Side-chain choices in a minibinder for a Hyphomicrobiales transcriptional regulator

The target is a putative transcriptional regulator from Hyphomicrobiales, or possibly one domain of it, with this sequence: MVQDKMAGNQTASVTDEITNSLGREILRGLFPPGATLIGEEEICARFGASRSAAREAVKILWAKGLLVTRPRRGSRIRPLKDWNFLDPAVLGWLRASATPRHFIIELLEVRLGFECEAAALAASRNNPDEIAAIREAFEAMRAASSGQGDPVLSDAAFHEAVLAATGNRFFLPLSALIHTALQYSVPTTNALFGHPVGDLDAHGKVLRAIESGDSARARKAMHDMLSEVLARVRTAAELTGAG

The binder is a 64-residue, three-helix protein that starts as: SERRREIMERLIAVLEDMLAGAKGENAKKIQASINFLKKKGKEGITDEDLSIVLDFIIEVLIKQ

Modelled complex:
Amino acid sequence: MVQDKMAGNQTASVTDEITNSLGREILRGLFPPGATLIGEEEICARFGASRSAAREAVKILWAKGLLVTRPRRGSRIRPLKDWNFLDPAVLGWLRASATPRHFIIELLEVRLGFECEAAALAASRNNPDEIAAIREAFEAMRAASSGQGDPVLSDAAFHEAVLAATGNRFFLPLSALIHTALQYSVPTTNALFGHPVGDLDAHGKVLRAIESGDSARARKAMHDMLSEVLARVRTAAELTGAG
Amino acid sequence: SERRREIMERLIAVLEDMLAGAKGENAKKIQASINFLKKKGKEGITDEDLSIVLDFIIEVLIKQ
């Protein structure tokens, strides 16, 4: 019983190591679209893994839209349009890789496209329990700004609560894009300057607009917050982008 | 180089604007990044130094 569980755990852990390592390399561009992934034998040698663990890792990458497999030919990296960028593992690999700053711009652009309407729907729906959840997340952000709690998690929870307050289950998976954007962190920068904390004013305006039941006001409040961030990030990125 | 110094001066201008609107702990952290750029400007600023500060600016902005 225990041995079987430990053996199963060991195989899954090695499979996960292979999957995450190769996933990060694909998102980093070491194996660009159209390239051939390293073969099964090389995977086994590199990770000290069984053929079974290597094949399972390749199957996982295939299921996420990164690979197409061919008999006796190995796996090729699929076109970028096939990659599942809503999969939390894929987004985690993107965030963990040494990627250009423009993926943050891309994330802000898509967030601007769906979060403004989510805020409007939340206001229009005006469900007291759902609004209370948004308010609770905002108060967690306030607590985090004074050192009580995690400022990134509380910020993400605020936006997730807005998505949940739409009453539309198709908004829920989009939280993965919000988490990826908000978890952007550079250890070297944090060591030199410390970890930034959030500013509550813009989030407070969104909360108050939703509480008022005014969908147009809620849409605008969210739009103003995200568009200002996007504009400022674009401007900052352009200062070094020409070099 | 002259290009790096120009970029540094633009980054300082952005940070000073951010500092004017900042409160509490972020104000101290923004000031630290300005001080870092000024020190590196005297020592010979590198592309890596500029990149570090740009990453900080982006992190501050996206956590709003």

The target site combines helical residues, including Arg101, Thr189, Phe193 and the stretch from Arg232 to Leu239, with loops carrying Tyr184, Pro196 and Thr240. All gains, losses and ties described here, like the structures behind them, are computed rather than measured. Each candidate is compared with the parent sequence, meaning the best design so far.

The first candidate combines S51D and E59D in the binder's third helix, where Ser51 hydrogen-bonds to target Arg101 and Glu59 rests against target Pro196. The pair boosts predicted affinity, and both substitutions enter the parent sequence. Binder Asp51 forms a salt bridge with Arg101, while Asp59 keeps the proline contact, touches target Tyr184 and hydrogen-bonds to target Asn190. Charge pairing plausibly helps, but this comparison cannot divide the credit.

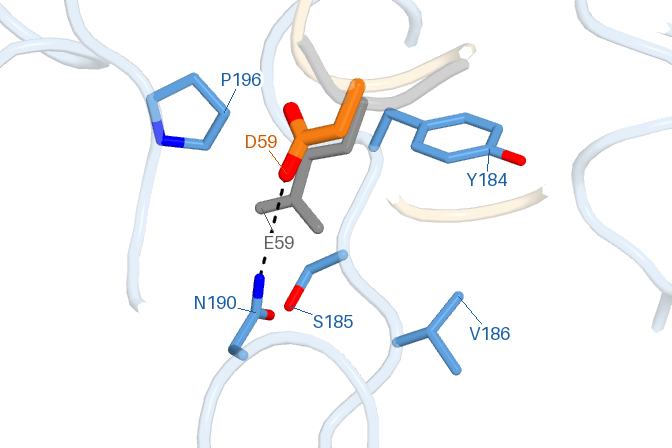
E59D beside target Tyr184, Asn190 and Pro196, with the old side chain gray, the new one orange and target residues blue. In every panel, a dashed line is a polar contact in that particular model; the description keeps to bonds found in a majority of the models.

Next, I52R replaces an isoleucine lying against target Thr188, Thr189, Leu192 and Phe193. The computed verdict is essentially unchanged binding, so the parent sequence stays. The arginine hydrogen-bonds to both threonines, but leaves Phe193 and brings its positive charge near target Arg101. These effects may cancel.

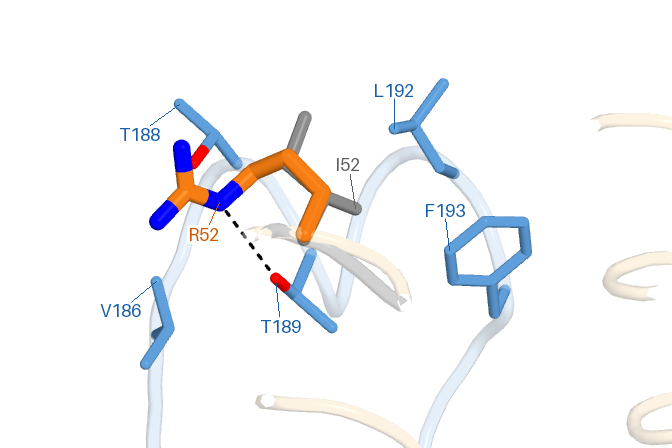
I52R among target Thr188, Thr189, Leu192 and Phe193.

In the second helix, N26F replaces an asparagine that touches target Pro196 and hydrogen-bonds to the backbone of target Val197. This is expected to weaken the complex and is set aside. The ring still meets the proline, but the hydrogen bond disappears and binder Lys29 loses its packing against target His195. A likely cause is that phenylalanine has no polar group to offer the backbone.

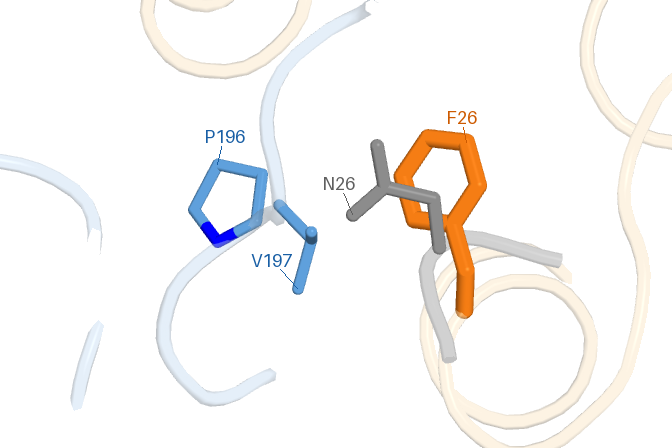
N26F beside target Pro196 and Val197.

Binder Arg3, in the first helix, hydrogen-bonds to the backbone of target Ala242. If the binder undergoes R3K, its complex is predicted to form about as readily. The lysine finds no lasting partner, suggesting that the original bond contributes little. Arg3 stays.

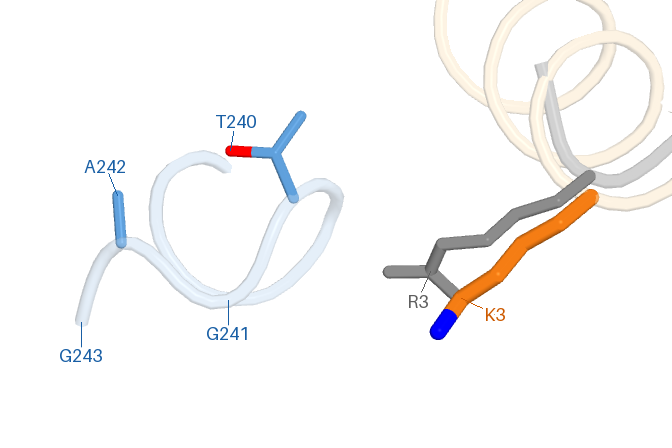
R3K near target Thr240, Gly241 and Ala242.

I58V and L61Q together alter the third helix. Binder Ile58 touches target Arg101, Tyr184 and Val233, and binder Leu61 touches target Arg232 and Val233. With both substitutions, the modelled complex seems far more loosely bound, and neither is kept. No reliable binding arrangement emerges, so the new contacts are unknown. Shortening one hydrophobic side chain and making another polar probably undermines packing, though either could dominate.

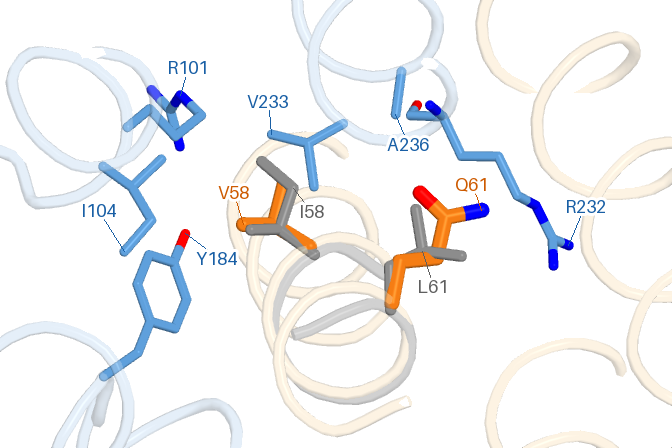
I58V and L61Q laid onto the parent's pose, near target Arg101, Tyr184, Arg232 and Val233.

L54E puts a charge where leucine sits against target Arg101, Ala236 and Thr240. The substitution compromises predicted affinity and is dropped. Glutamate gains a salt bridge to Arg101 and a hydrogen bond to Thr240, but leaves Ala236, while binder Ile58 loses target Val233. Taking a carboxylate out of water is costly, and the new bonds may not repay both that and the lost packing.

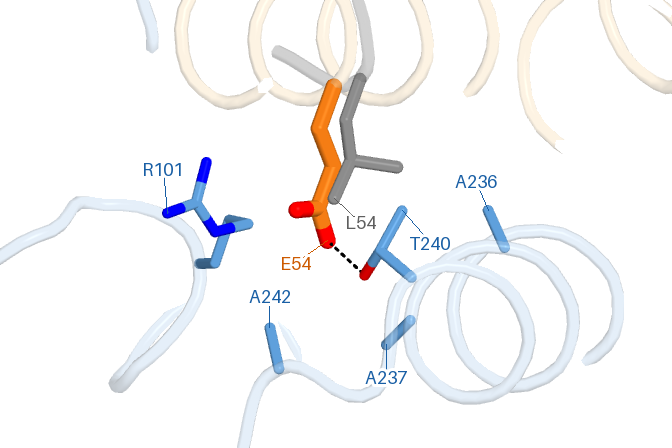
L54E among target Arg101, Ala236 and Thr240.

D51Y exchanges the aspartate paired with target Arg101 for an aromatic residue. The verdict is reduced binding in the prediction, so Asp51 remains. Tyrosine leans on the arginine but cannot make a salt bridge, which suggests that charge matters more than bulk here.

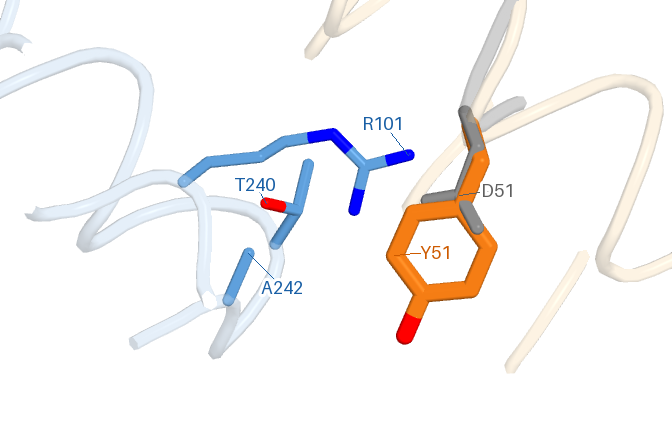
D51Y beside target Arg101.

At the binder's C terminus, Q64K replaces a glutamine touching target Asp199. It is expected to leave the complex about as stable, and is not adopted. Lysine forms salt bridges with target Asp199 and Glu228 and touches target Val229. These contacts do not explain the tie, though charge pairs at a mobile chain end often add little.

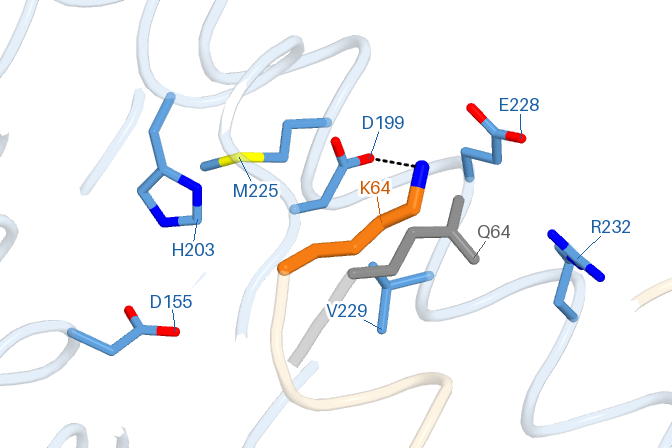
Q64K near target Asp199, Glu228 and Val229.

L54Y returns to the leucine between target Arg101, Ala236 and Thr240. With tyrosine there, the complex is predicted to form less readily, and leucine stays. The ring keeps those partners and adds target Ala237, yet binder Ile7, Leu11 and Ile58 lose target Thr240, Leu239 and Arg101, respectively. The larger side chain may wedge the neighboring surfaces apart.

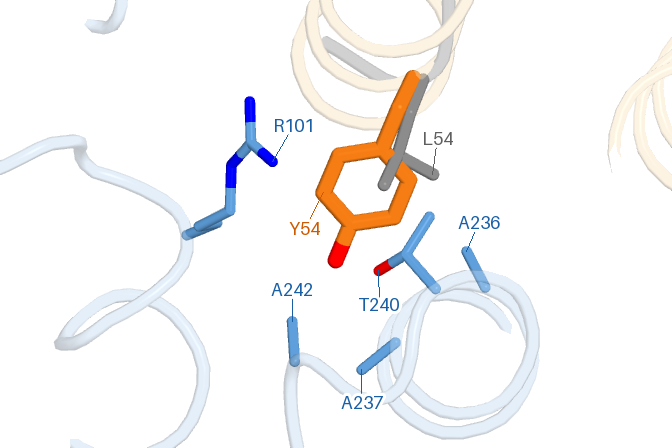
L54Y among target Arg101, Ala236, Ala237 and Thr240.

The next candidate pairs L54A, trimming that same leucine, with F36N, removing a second-helix ring that lies on target Leu192 and Phe193. The computed complex seems much more loosely bound, and the pair is discarded. The binder can no longer be placed with confidence. Losing hydrophobic surface in separate patches is a likely cause, but neither substitution can be blamed alone.

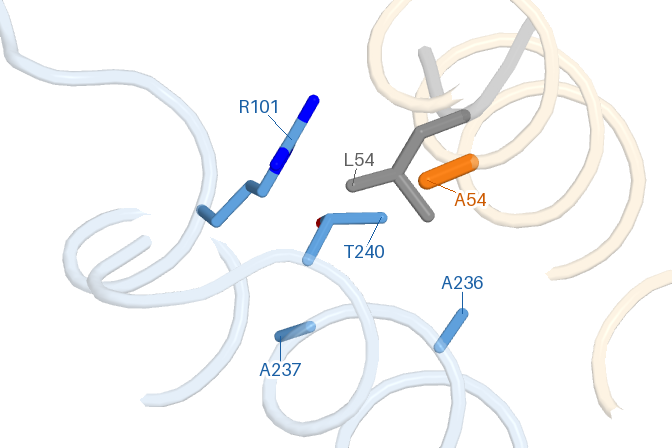
L54A with target Arg101, Ala236 and Thr240.

Near the end of the third helix, K63M replaces a lysine that touches target Val152 and shares a backbone hydrogen bond with target Asp199. The substitution raises predicted affinity and joins the parent sequence. Methionine preserves both interactions and also reaches target Pro151, Asp155 and the loop from His195 to Gly198. A flexible, uncharged side chain probably settles into this recess more easily than lysine, whose charged tip prefers water.

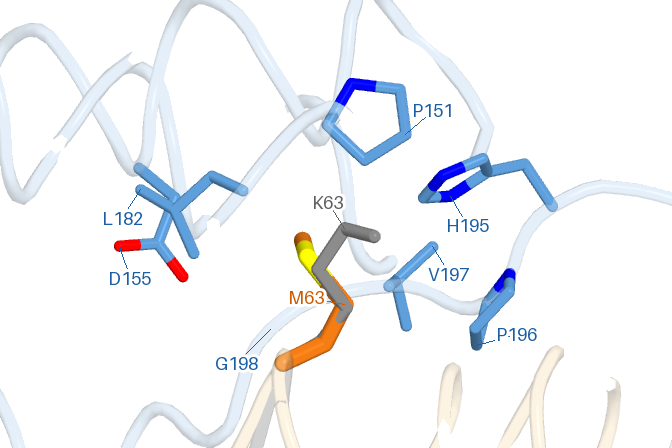
K63M among target Pro151, Asp155 and His195 through Gly198.

I52L moves the branch point of the side chain contacting target Thr188, Thr189, Leu192 and Phe193. The modelled verdict is roughly unchanged binding, and isoleucine is retained. Leucine keeps only Thr188, while binder Lys29 picks up target Phe193 and Gly194, and binder Asp59 meets target Ser185. Either these compensate or the lost contacts matter little.

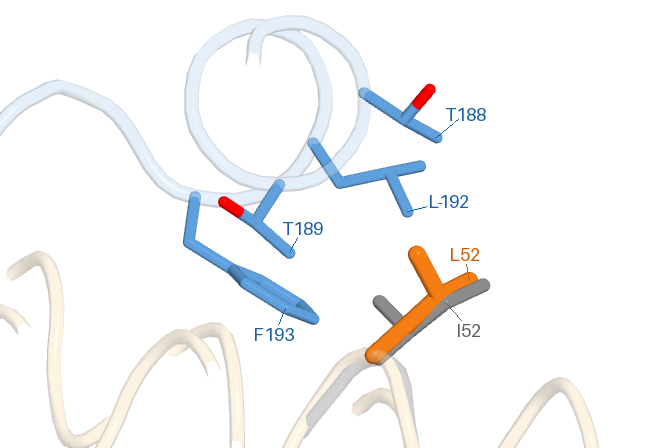
I52L near target Thr188, Thr189, Leu192 and Phe193.

F56N puts a small amide in place of a third-helix ring resting on target Thr189 and Phe193. It is expected to weaken the complex and is not carried forward. Asparagine touches the same residues, but nearby contacts shift, with binder Ser33 losing target Phe193. The amide presumably covers this patch less well than an aromatic ring, even with the same partners.

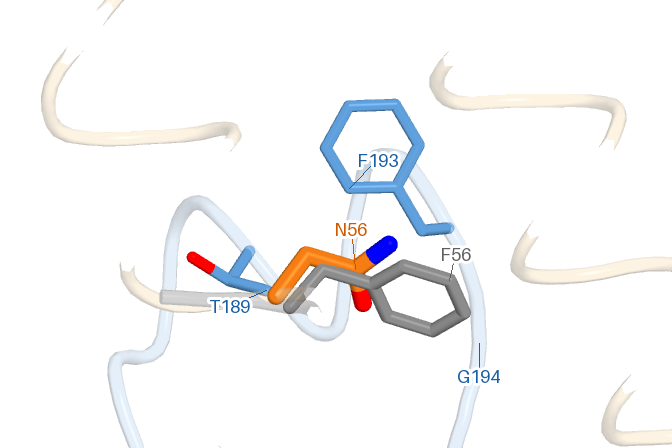
F56N beside target Thr189, Phe193 and Gly194.

V14M and I52T arrive together. Binder Val14, in the first helix, touches target Leu239, while binder Ile52 meets the patch from target Thr188 to Phe193. After both changes, the complex is predicted to form about as readily, so neither is adopted. Methionine extends to target Thr235 and Ala236, whereas threonine holds only target Thr189. A gain could be masking a loss, or both could be neutral.

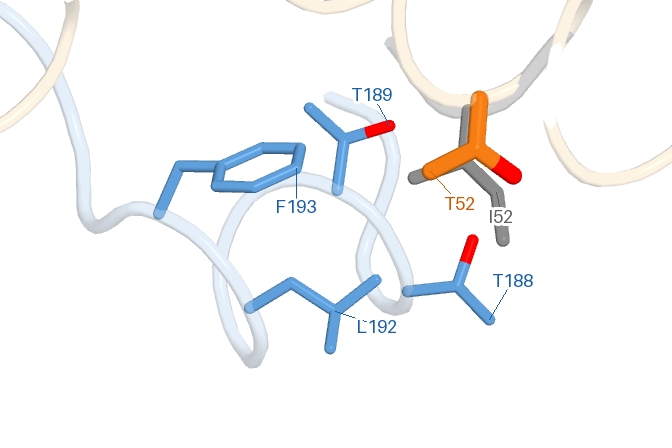
I52T near target Thr188, Thr189, Leu192 and Phe193.

V14F changes only the valine that touches target Leu239. With it, the modelled complex seems more tightly bound, and Phe14 enters the parent sequence. The ring spans target Thr235, Ala236 and Leu239, and binder Arg10 gains a hydrogen bond to the backbone of target Gly241. Methionine reaches the same patch, so a broad, rigid ring may fit it better, although the accompanying I52T clouds that comparison.

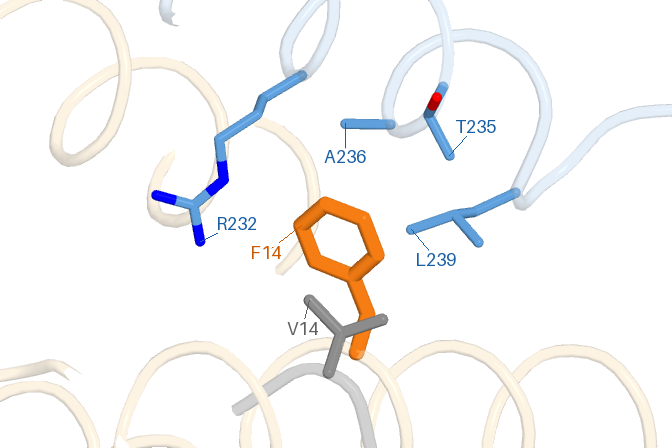
V14F beside target Thr235, Ala236 and Leu239.

N26F now recurs in the updated parent sequence, where the asparagine still touches target Pro196 and bonds to the backbone of target Val197. It sharply compromises predicted affinity and is rejected. This time the ring has no stable contact with the target, and binder Val53 and Ile62 lose target Phe193 and Leu182, respectively. New backbone hydrogen bonds from binder Gln64 apparently cannot compensate. Both N26F results suggest that the asparagine anchors the binder to this loop.

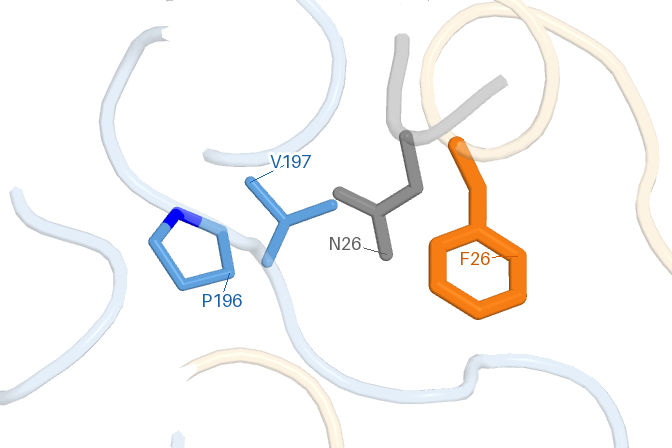
N26F in the updated parent, near target Pro196 and Val197.

D59E restores the longer acid where aspartate touches target Tyr184 and Pro196. The predicted verdict is little change in binding, so Asp59 stays. Glutamate keeps both contacts and hydrogen-bonds to the backbone of target Val186. This hints that S51D supplies the first candidate's gain, though the surrounding sequence now differs.

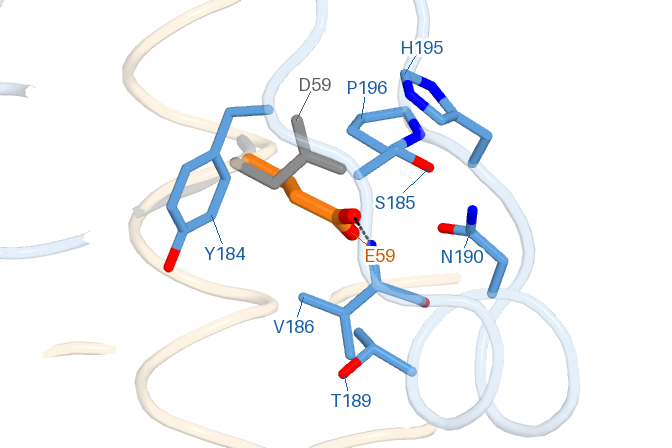
D59E among target Tyr184, Val186 and Pro196.

I7L and F14V alter the first helix, where Ile7 touches target Thr240 and Phe14 covers target Thr235, Ala236 and Leu239. The pair is expected to weaken the complex and is not kept. Binder Leu7 shifts to Leu239, which Val14 only grazes, and binder Arg10 loses its hydrogen bonds to the target backbone. Removal of the ring is a plausible cause, given the V14F result, but I7L may contribute.

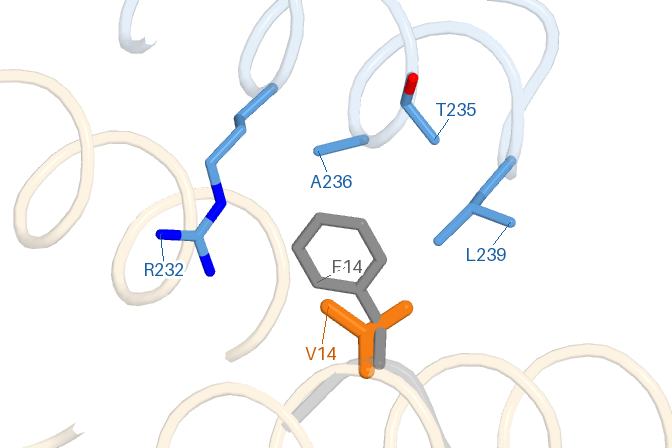
F14V beside target Thr235, Ala236 and Leu239.

The best design overall carries V14F, S51D, E59D and K63M, and is predicted to bind far better than the start: SERRREIMERLIAFLEDMLAGAKGENAKKIQASINFLKKKGKEGITDEDLDIVLDFIIDVLIMQ

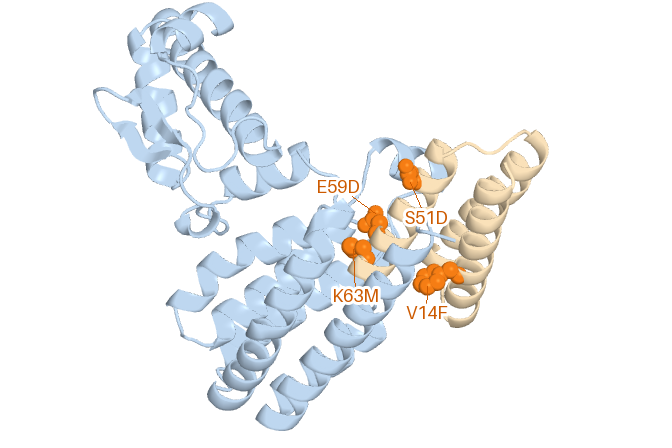
The final complex, with the target pale blue, the binder pale orange and side chains that differ from the start as orange spheres.

For this target, the predictions favor a hydrophobic face on the binder's third helix, supported by a few well-placed polar groups. They prefer leucine at 54 against target Ala236 and Thr240, phenylalanine at 56 against target Phe193, and methionine at 63 between target Pro151 and the Pro196 loop. They also favor phenylalanine at 14 beside target Leu239, aspartate at 51 facing target Arg101, and asparagine at 26 for the backbone of target Val197. Binder Phe36, Ile58 and Leu61 look worth preserving, though the evidence comes only from paired substitutions.

Binder positions 3, 52, 59 and 64 appear tolerant of the alternatives tried. The predictions argue against charge or extra bulk at 54, a small polar residue at 56, and aromatic rings in place of the polar groups at 26 and 51.